# Substitutions in a nanobody against a BrnT family toxin

The surface covered by this nanobody combined a hydrophobic patch on the target's beta strands with neighboring loops and helices rich in charged and polar side chains. The target was a BrnT family toxin from Pseudomonadota. All structures and binding effects here came from evaluating computer models, and none was measured.

Target sequence: MAITFDPKKRAITLKERSIDFATDAAKVFAGKTATFTSEQPGHGEVREVTVGWLGDRVVMMVWTQRGDDRHVISMRYCHAGDEKKLLERFKQT

Starting nanobody: DVQLVESGGGLVQPGGSLRLSCAASESISDDDDMAWYRQGPGEQRELVAVILEDDIAWYADSVKGRFTISRDNAKNMVYLLMSNLRPEDTAVYYCNRLDSEPWGQGTQVTVSS

This is the structural model for those sequences.
């Protein structure tokens, strides 16, 4: 399984959020996570949302399956407050 | 400072449908995580649905498949379409940004035979 992404989106996200798809997405997938499928795709692709950890901060990662690859669409740090409740509602492994 | 006004509640028979609306006094954007909560008689307020960027949605198991959250950022509106309603869906429904403390008055939904 490989991780892919749009290089322009990677650059913007790195500059604005200090998260690098190229290195940080794999770190999130390797840790404790909870993943749900969006019930309302905004266009023709089914989107997955993974909530996990980057360091000691909770992150949310939107991605879609493309063949054998995971294509990362966005990553952001979660807002304080209810993010722990969302993690608890999602099954973690 | 932002005010959120819920509407669209009412009395409905089991199996019926309602569409709740949430009007925001200020602009909401795709970066705003918006949510519907509900509080039944004698119960704690519980999270029902969340809408995230790109219209990604999460639903509590108790409503999954029956409720649909949506938004129209141009109109500063968030919606909750409720279908196949059950008596246990009876509650005051609240709209808010996820993590926000000021609650509106909510809108009462009563599902009764």
């Amino acid at each position: 399984m490989a991780i892919t992404f749009d290089p322009k989106k990677r650059a913007i996200t790195l500059k604005e959020r200090s998260i690098d798809f190229a290195t940080d997405a794999a770190k999130v997938f390797a840790g404790k996570t909870a993943t749900f499928t969006s019930e309302q795709p905004g266009h023709g692709e089914v989107r997955e949302v993974t909530v996990g950890w980057l360091g000691d901060r909770v992150v949310m990662m939107v991605w879609t399956q493309r063949g054998d690859d995971r294509h990362v669409i966005s990553m952001r740090y979660c807002h304080a407050g209810d993010e722990k409740k969302l993690l608890e509602r999602f099954k973690q492994t | 400072d932002v005010q959120l006004v819920e509407s669209g509640g009412g009395l409905v028979q089991p199996g019926g449908s309602l569409r709740l609306s949430c009007a925001a006094s200020e602009s909401i954007s795709d970066d705003d995580d918006m949510a519907w909560y509900r509080q039944g008689p004698g119960e704690q307020r519980e999270l029902v649905a969340v809408i995230l960027e790109d219209d990604i949605a999460w639903y509590a198991d108790s409503v999954k498949g029956r409720f649909t959250i949506s938004r129209d950022n141009a109109k500063n509106m968030v919606y909750l379409l409720m279908s196949n309603l059950r008596p246990e869906d009876t509650a005051v429904y609240y709209c808010n940004r996820l993590d926000s403390e000021p609650w509106g008055q909510g809108t009462q939904v009563t599902v009764s035979s």

Numbering runs sequentially along each chain, without an antibody scheme. Each round modified the reference, meaning the best design so far, and was compared with it.

## Round 1: Glu53 to Ser

The binder's Glu53, in CDR2, hydrogen bonded to target Ser74. With serine there, the design ranked worse. No reliable bound arrangement emerged, so any explanation is tentative, but serine lacks both the reach and the charge of glutamate.

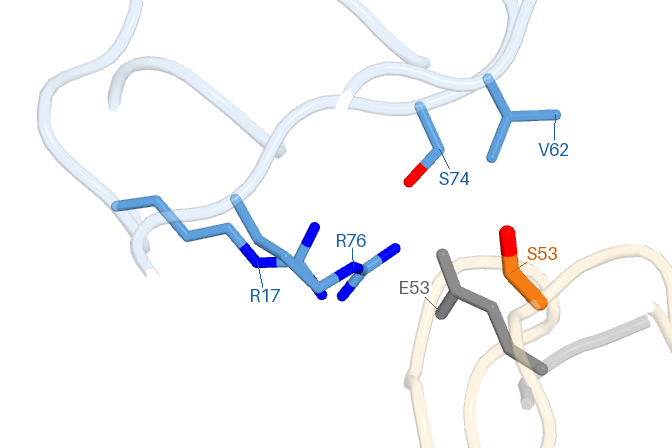
Glu53 to Ser near target Arg17, Ser74 and Arg76, with the old side chain gray, the new one orange and target residues blue. Dashes in these pictures mark polar contacts in a single prediction; the text follows the consensus of the predictions, so the two can differ.

## Round 2: Leu52 to Tyr and Asp54 to Ala

In CDR2, Leu52 rested against target Met60, and Asp54 formed a salt bridge with target Arg47. The double substitution increased predicted affinity and became the reference.

Tyr52 kept Met60, reached target Leu86 and Phe90, and hydrogen bonded to target Arg89. Ala54 touched target Val62 and held Arg47 through a backbone hydrogen bond. Binder Asp55 gained target His43, while binder Trp58 lost target Phe36 and Phe90. Fuller coverage of the hydrophobic patch may have helped, but neither substitution was tested alone.

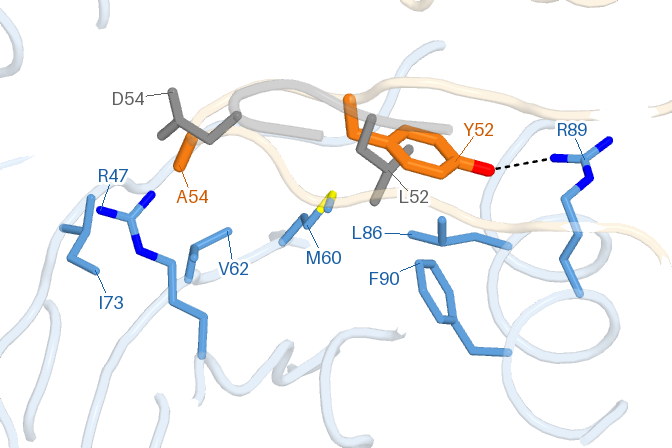
Leu52 to Tyr and Asp54 to Ala, with target Arg47, Met60, Val62, Arg89 and Phe90.

## Round 3: Asp55 to His

Asp55 in CDR2 lay against target His43 and hydrogen bonded to it. Histidine ranked far worse, and the complex could not be modelled with confidence. A compact carboxylate probably suited His43 better than a second imidazole ring did.

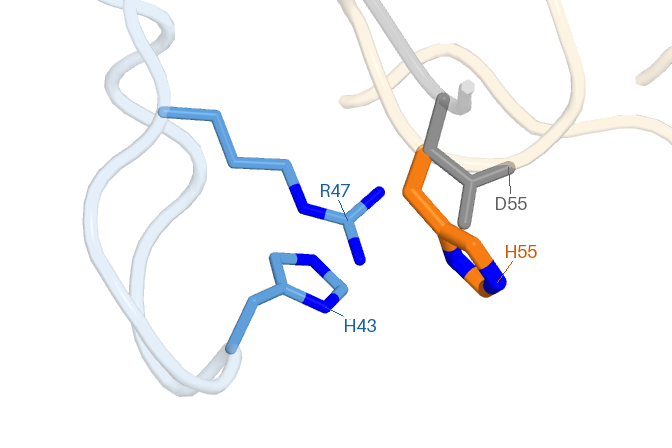
Asp55 to His beside target His43 and Arg47.

## Round 4: Ser29 to Lys

Ser29 in CDR1 had no consistent contact with the target. The calculation favored lysine, which was carried forward. Lys29 made no lasting contact either, and binder Asp31 lost a salt bridge to target Arg17, so the contacts did not explain the gain.

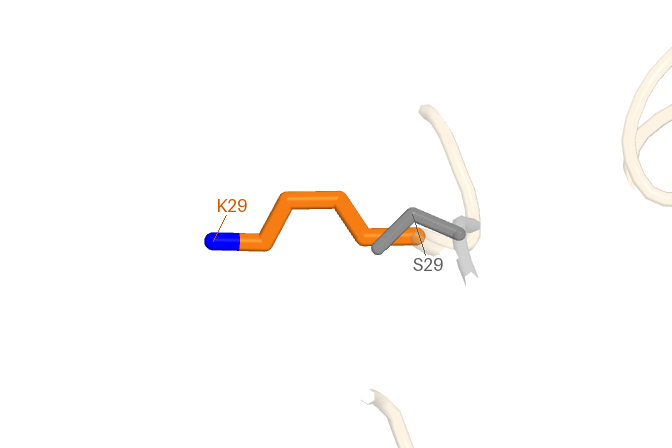
Ser29 to Lys, with no target residue near enough to be drawn.

## Round 5: Ile56 to Leu

Ile56 in CDR2 sat among target Ser38, Val49, Met60, Val62 and Phe90. The leucine variant was predicted to bind far more weakly and had no convincing placement on the target. These side chains are isomers, which suggests that the site tolerated leucine's differently branched shape poorly.

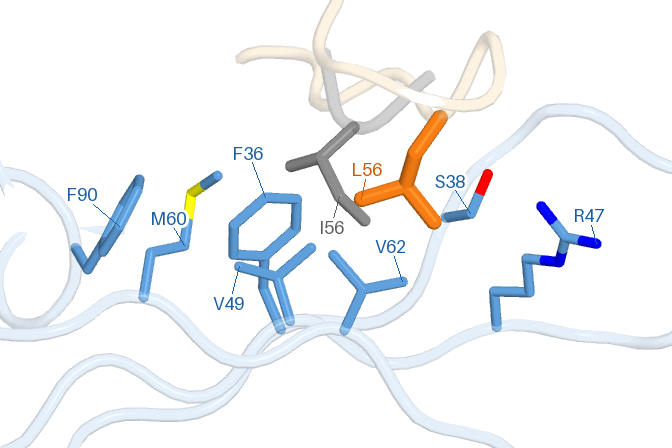
Ile56 to Leu among target Ser38, Val49, Met60, Val62 and Phe90.

## Round 6: Glu53 to Tyr and Ile56 to Leu

In this reference, binder Glu53 formed salt bridges with target Arg17 and Arg76 and a hydrogen bond with Ser74, while Ile56 occupied the hydrophobic patch. The pair ranked worse.

Tyr53 leaned on target Met60, Val62 and Arg76, and Leu56 on Phe36, Val49 and Phe90. Losing the salt bridges plausibly hurt, although the pair fell less than Leu56 alone had, so the effects did not simply add.

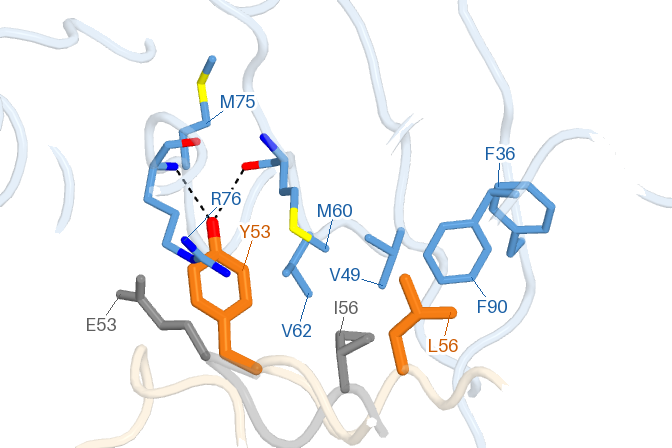
Glu53 to Tyr and Ile56 to Leu, with target Phe36, Val49, Met60, Arg76 and Phe90.

## Round 7: Tyr59 to Gly

Tyr59 in CDR2 touched target Glu39, made a backbone hydrogen bond with it, and also hydrogen bonded to Gln40. Glycine left predicted affinity about the same, and the reference stayed. Only the backbone bond to Glu39 survived, suggesting that the ring contributed little.

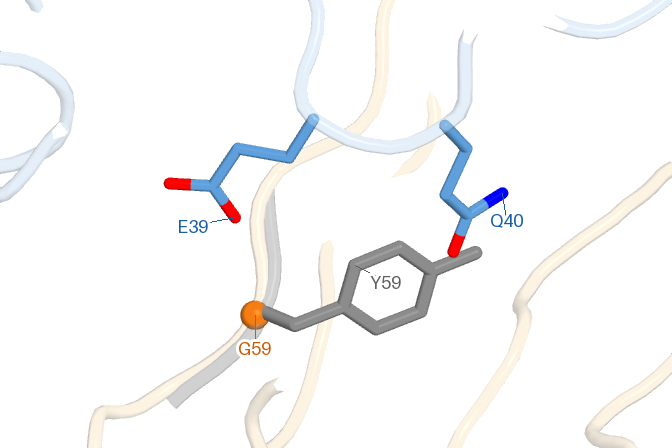
Tyr59 to Gly next to target Glu39 and Gln40.

## Round 8: Asp33 to His

Asp33 in CDR1 formed a salt bridge with target Arg76. Predicted affinity decreased with histidine. His33 only grazed Arg76, and a regained salt bridge between binder Asp31 and target Arg17 did not make up the difference. The arginine apparently needed a negative partner here.

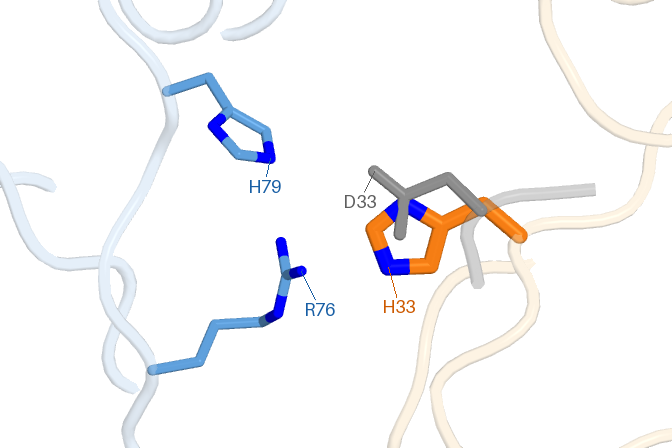
Asp33 to His near target Arg76 and His79.

## Round 9: Ile56 to Ala

Binder Ile56 still contacted target Ser38, Val49, Met60, Val62 and Phe90. The alanine variant was predicted to bind far more tightly and became the reference.

Ala56 touched only Val62, but its surroundings shifted. Binder Tyr52 gained target Phe36 while giving up Leu86 and Arg89, binder Asp55 added a backbone hydrogen bond to target Gln40, and binder Asp31 settled against target His79. Given the leucine result, the site was probably crowded, and a small side chain may have let the loop seat better.

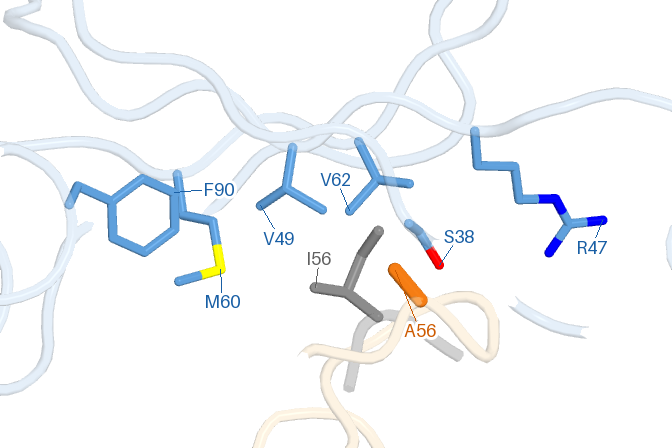
Ile56 to Ala among target Ser38, Val49, Met60, Val62 and Phe90.

## Round 10: Glu53 to Tyr

Binder Glu53 now made its salt bridge with target Arg17. Tyrosine, this time on its own, was strongly disfavored by the calculation. It lay against target Ser74, while binder Asp31 left target His79 and paired with Arg17. Removing the charge seemingly disturbed the neighboring polar network too.

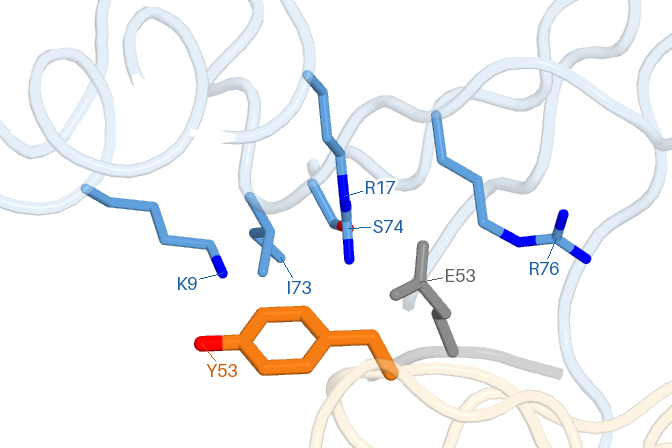
Glu53 to Tyr near target Arg17, Ser74 and Arg76.

## Round 11: Glu53 to Asp

This substitution shortened the binder side chain paired with target Arg17 by one methylene. The design ranked far worse.

Asp53 kept the salt bridge and hydrogen bonded to target Ser74, but binder Asp55 lost target His43, and binder Asp31 no longer nestled against His79. Charge alone was evidently insufficient, and the shorter reach may have pulled the loops out of position.

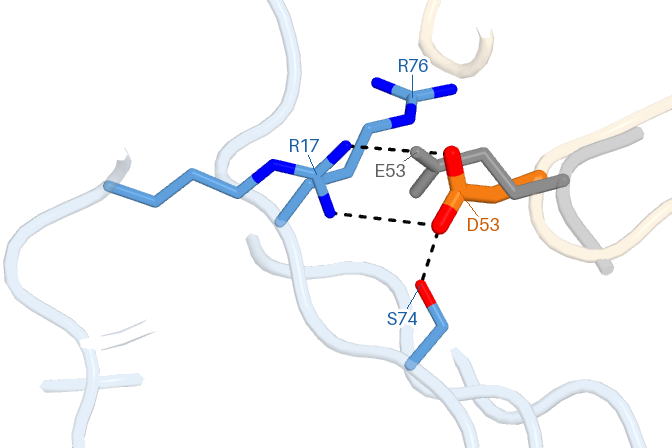
Glu53 to Asp with target Arg17, Ser74 and Arg76.

## Round 12: Tyr52 to Phe and Leu98 to Phe

Binder Tyr52 covered target Phe36, Met60 and Phe90, and Leu98 in CDR3 lay along target Arg89. Together the substitutions were predicted to bind worse.

Phe52 kept the same partners, whereas Phe98 moved to target Leu86 and binder Asp99 lost its salt bridge with Arg89. That hints at a CDR3 problem, but the missing tyrosine hydroxyl could also have mattered.

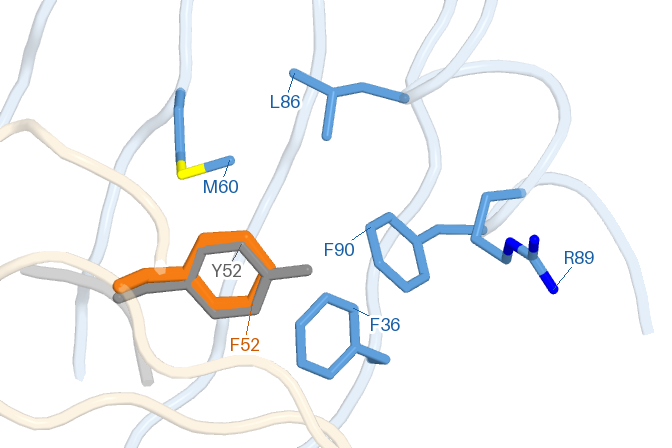
Tyr52 to Phe, with target Phe36, Met60, Leu86, Arg89 and Phe90.

## Round 13: Asp31 to Ser

Asp31 in CDR1 rested on target His79 and made a backbone hydrogen bond with it. The calculation disfavored serine. Ser31 only brushed target Arg17, Arg76 and His79, and binder Asp99 came close to the like-charged target Asp82. An acid probably suited this basic corner better.

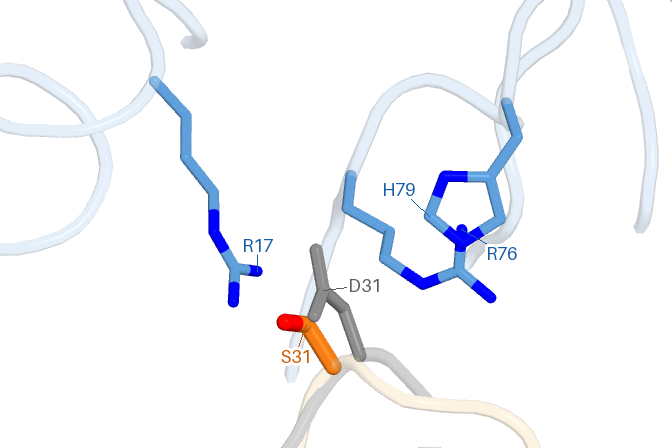
Asp31 to Ser near target Arg17, Arg76 and His79.

## Round 14: Ala54 to Glu

Binder Ala54 touched target Val62 and Ile73 and made a backbone hydrogen bond with Arg47. Glutamate ranked about the same and was not kept. It preserved those contacts, reached target Ser74 and formed a salt bridge with Lys9. However, binder Asp55 lost target His43 and binder Ala56 lost Val62, so gains and losses may have cancelled.

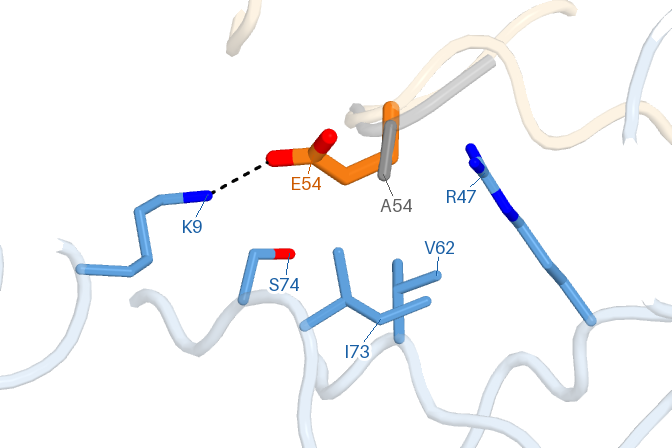
Ala54 to Glu with target Lys9, Arg47, Val62, Ile73 and Ser74.

## Round 15: Ala54 to Tyr and Asp55 to His

Binder Ala54 contacted target Arg47, Val62 and Ile73, and its neighbor Asp55 hydrogen bonded to target Gln40 and His43. Predicted affinity decreased sharply when both were replaced.

Tyr54 hydrogen bonded to target Lys9 and retained Arg47, but His55 merely touched His43, without aspartate's hydrogen bonds. Since His55 alone had fared badly on an earlier reference, it was the likelier cause, and the effect of Tyr54 remained unresolved.

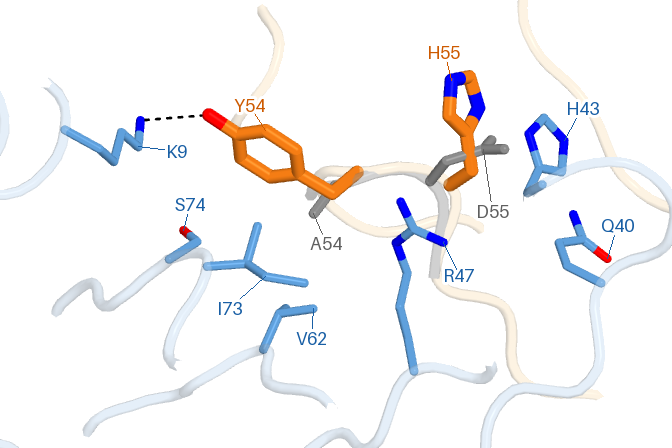
Ala54 to Tyr and Asp55 to His, with target Lys9, Gln40, His43, Arg47 and Ile73.

## Round 16: Leu98 to Arg

Leu98 in CDR3 lay against target Arg89. Arginine made no appreciable difference to the ranking, so leucine stayed. Arg98 touched target His79, formed a salt bridge with Asp82 and made a backbone hydrogen bond with Lys85. Exposed salt bridges often barely repay the cost of displacing water, which may have applied here.

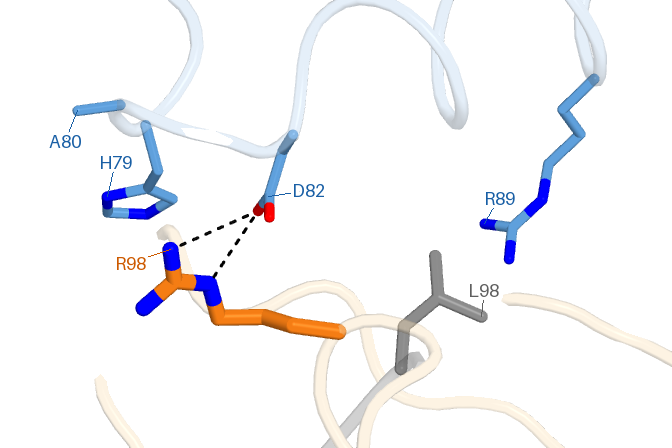
Leu98 to Arg near target His79, Asp82 and Arg89.

## Round 17: Asp99 to Glu

Asp99 in CDR3 touched target Lys85 and formed a salt bridge with Arg89. The longer acid was predicted to bind more weakly. Glu99 kept both contacts and added a salt bridge to Lys85, leaving the decline without an evident structural cause.

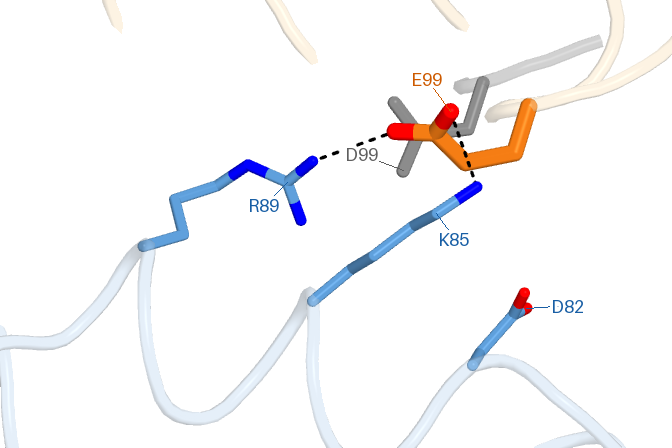
Asp99 to Glu with target Asp82, Lys85 and Arg89.

## Round 18: Asp55 to His and Ala57 to Asn

Binder Asp55 hydrogen bonded to target Gln40 and His43, while Ala57 in CDR2 touched Gln40 and made a backbone hydrogen bond with target Ser38. The combination ranked worse.

Both new residues kept only their backbone bonds. Binder Tyr59 and framework Ile69 also lost hydrogen bonds to Gln40, and framework Thr68 lost target Pro41. The grip on this target loop seemed to loosen, although the share due to Asn57 was unknown.

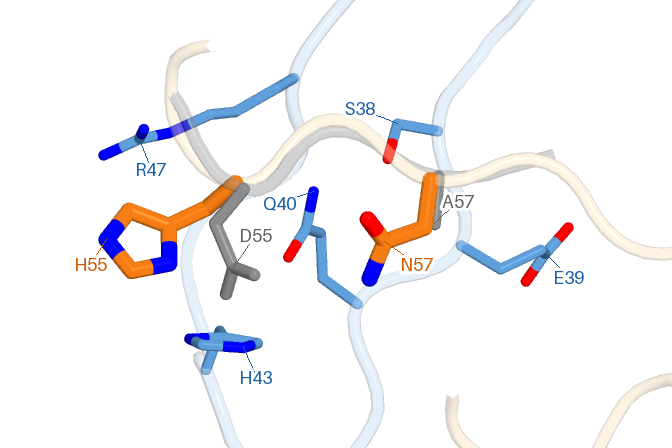
Asp55 to His and Ala57 to Asn, with target Ser38, Gln40 and His43.

## The resulting design and what this target wants

The best design was the reference from round 9, combining Ser29 to Lys, Leu52 to Tyr, Asp54 to Ala and Ile56 to Ala. It ranked far better than the start, and its interface was predicted with confidence.

Final nanobody: DVQLVESGGGLVQPGGSLRLSCAASESIKDDDDMAWYRQGPGEQRELVAVIYEADAAWYADSVKGRFTISRDNAKNMVYLLMSNLRPEDTAVYYCNRLDSEPWGQGTQVTVSS

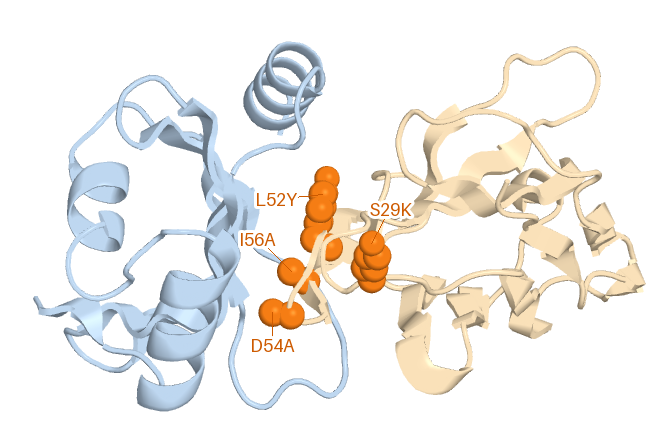
The whole final complex, with the target pale blue, the binder pale orange and side chains that differ from the start as orange spheres.

The predictions favored an interface carried mainly by CDR2. Binder Tyr52 supplied an aromatic ring over target Phe36, Met60 and Phe90, while position 56 did best with a small alanine against target Val62. Binder positions 54 and 57 made backbone bonds to target Arg47 and Ser38.

Around that core, the calculations preferred specific acids on the binder: Glu53 for target Arg17, Asp55 for Gln40 and His43, Asp33 for Arg76, Asp31 for His79, and Asp99 for Arg89. Lys29 was favored for unclear reasons, and binder positions 54, 59 and 98 each tolerated a very different side chain.

The predictions argued against bulky aliphatic residues at binder position 56, histidine at 33 or 55, serine at 31, serine or tyrosine at 53, and changing the length of the acid at 53 or 99. Extra salt bridges alone brought no predicted gain, whereas the largest step forward came from making a side chain smaller.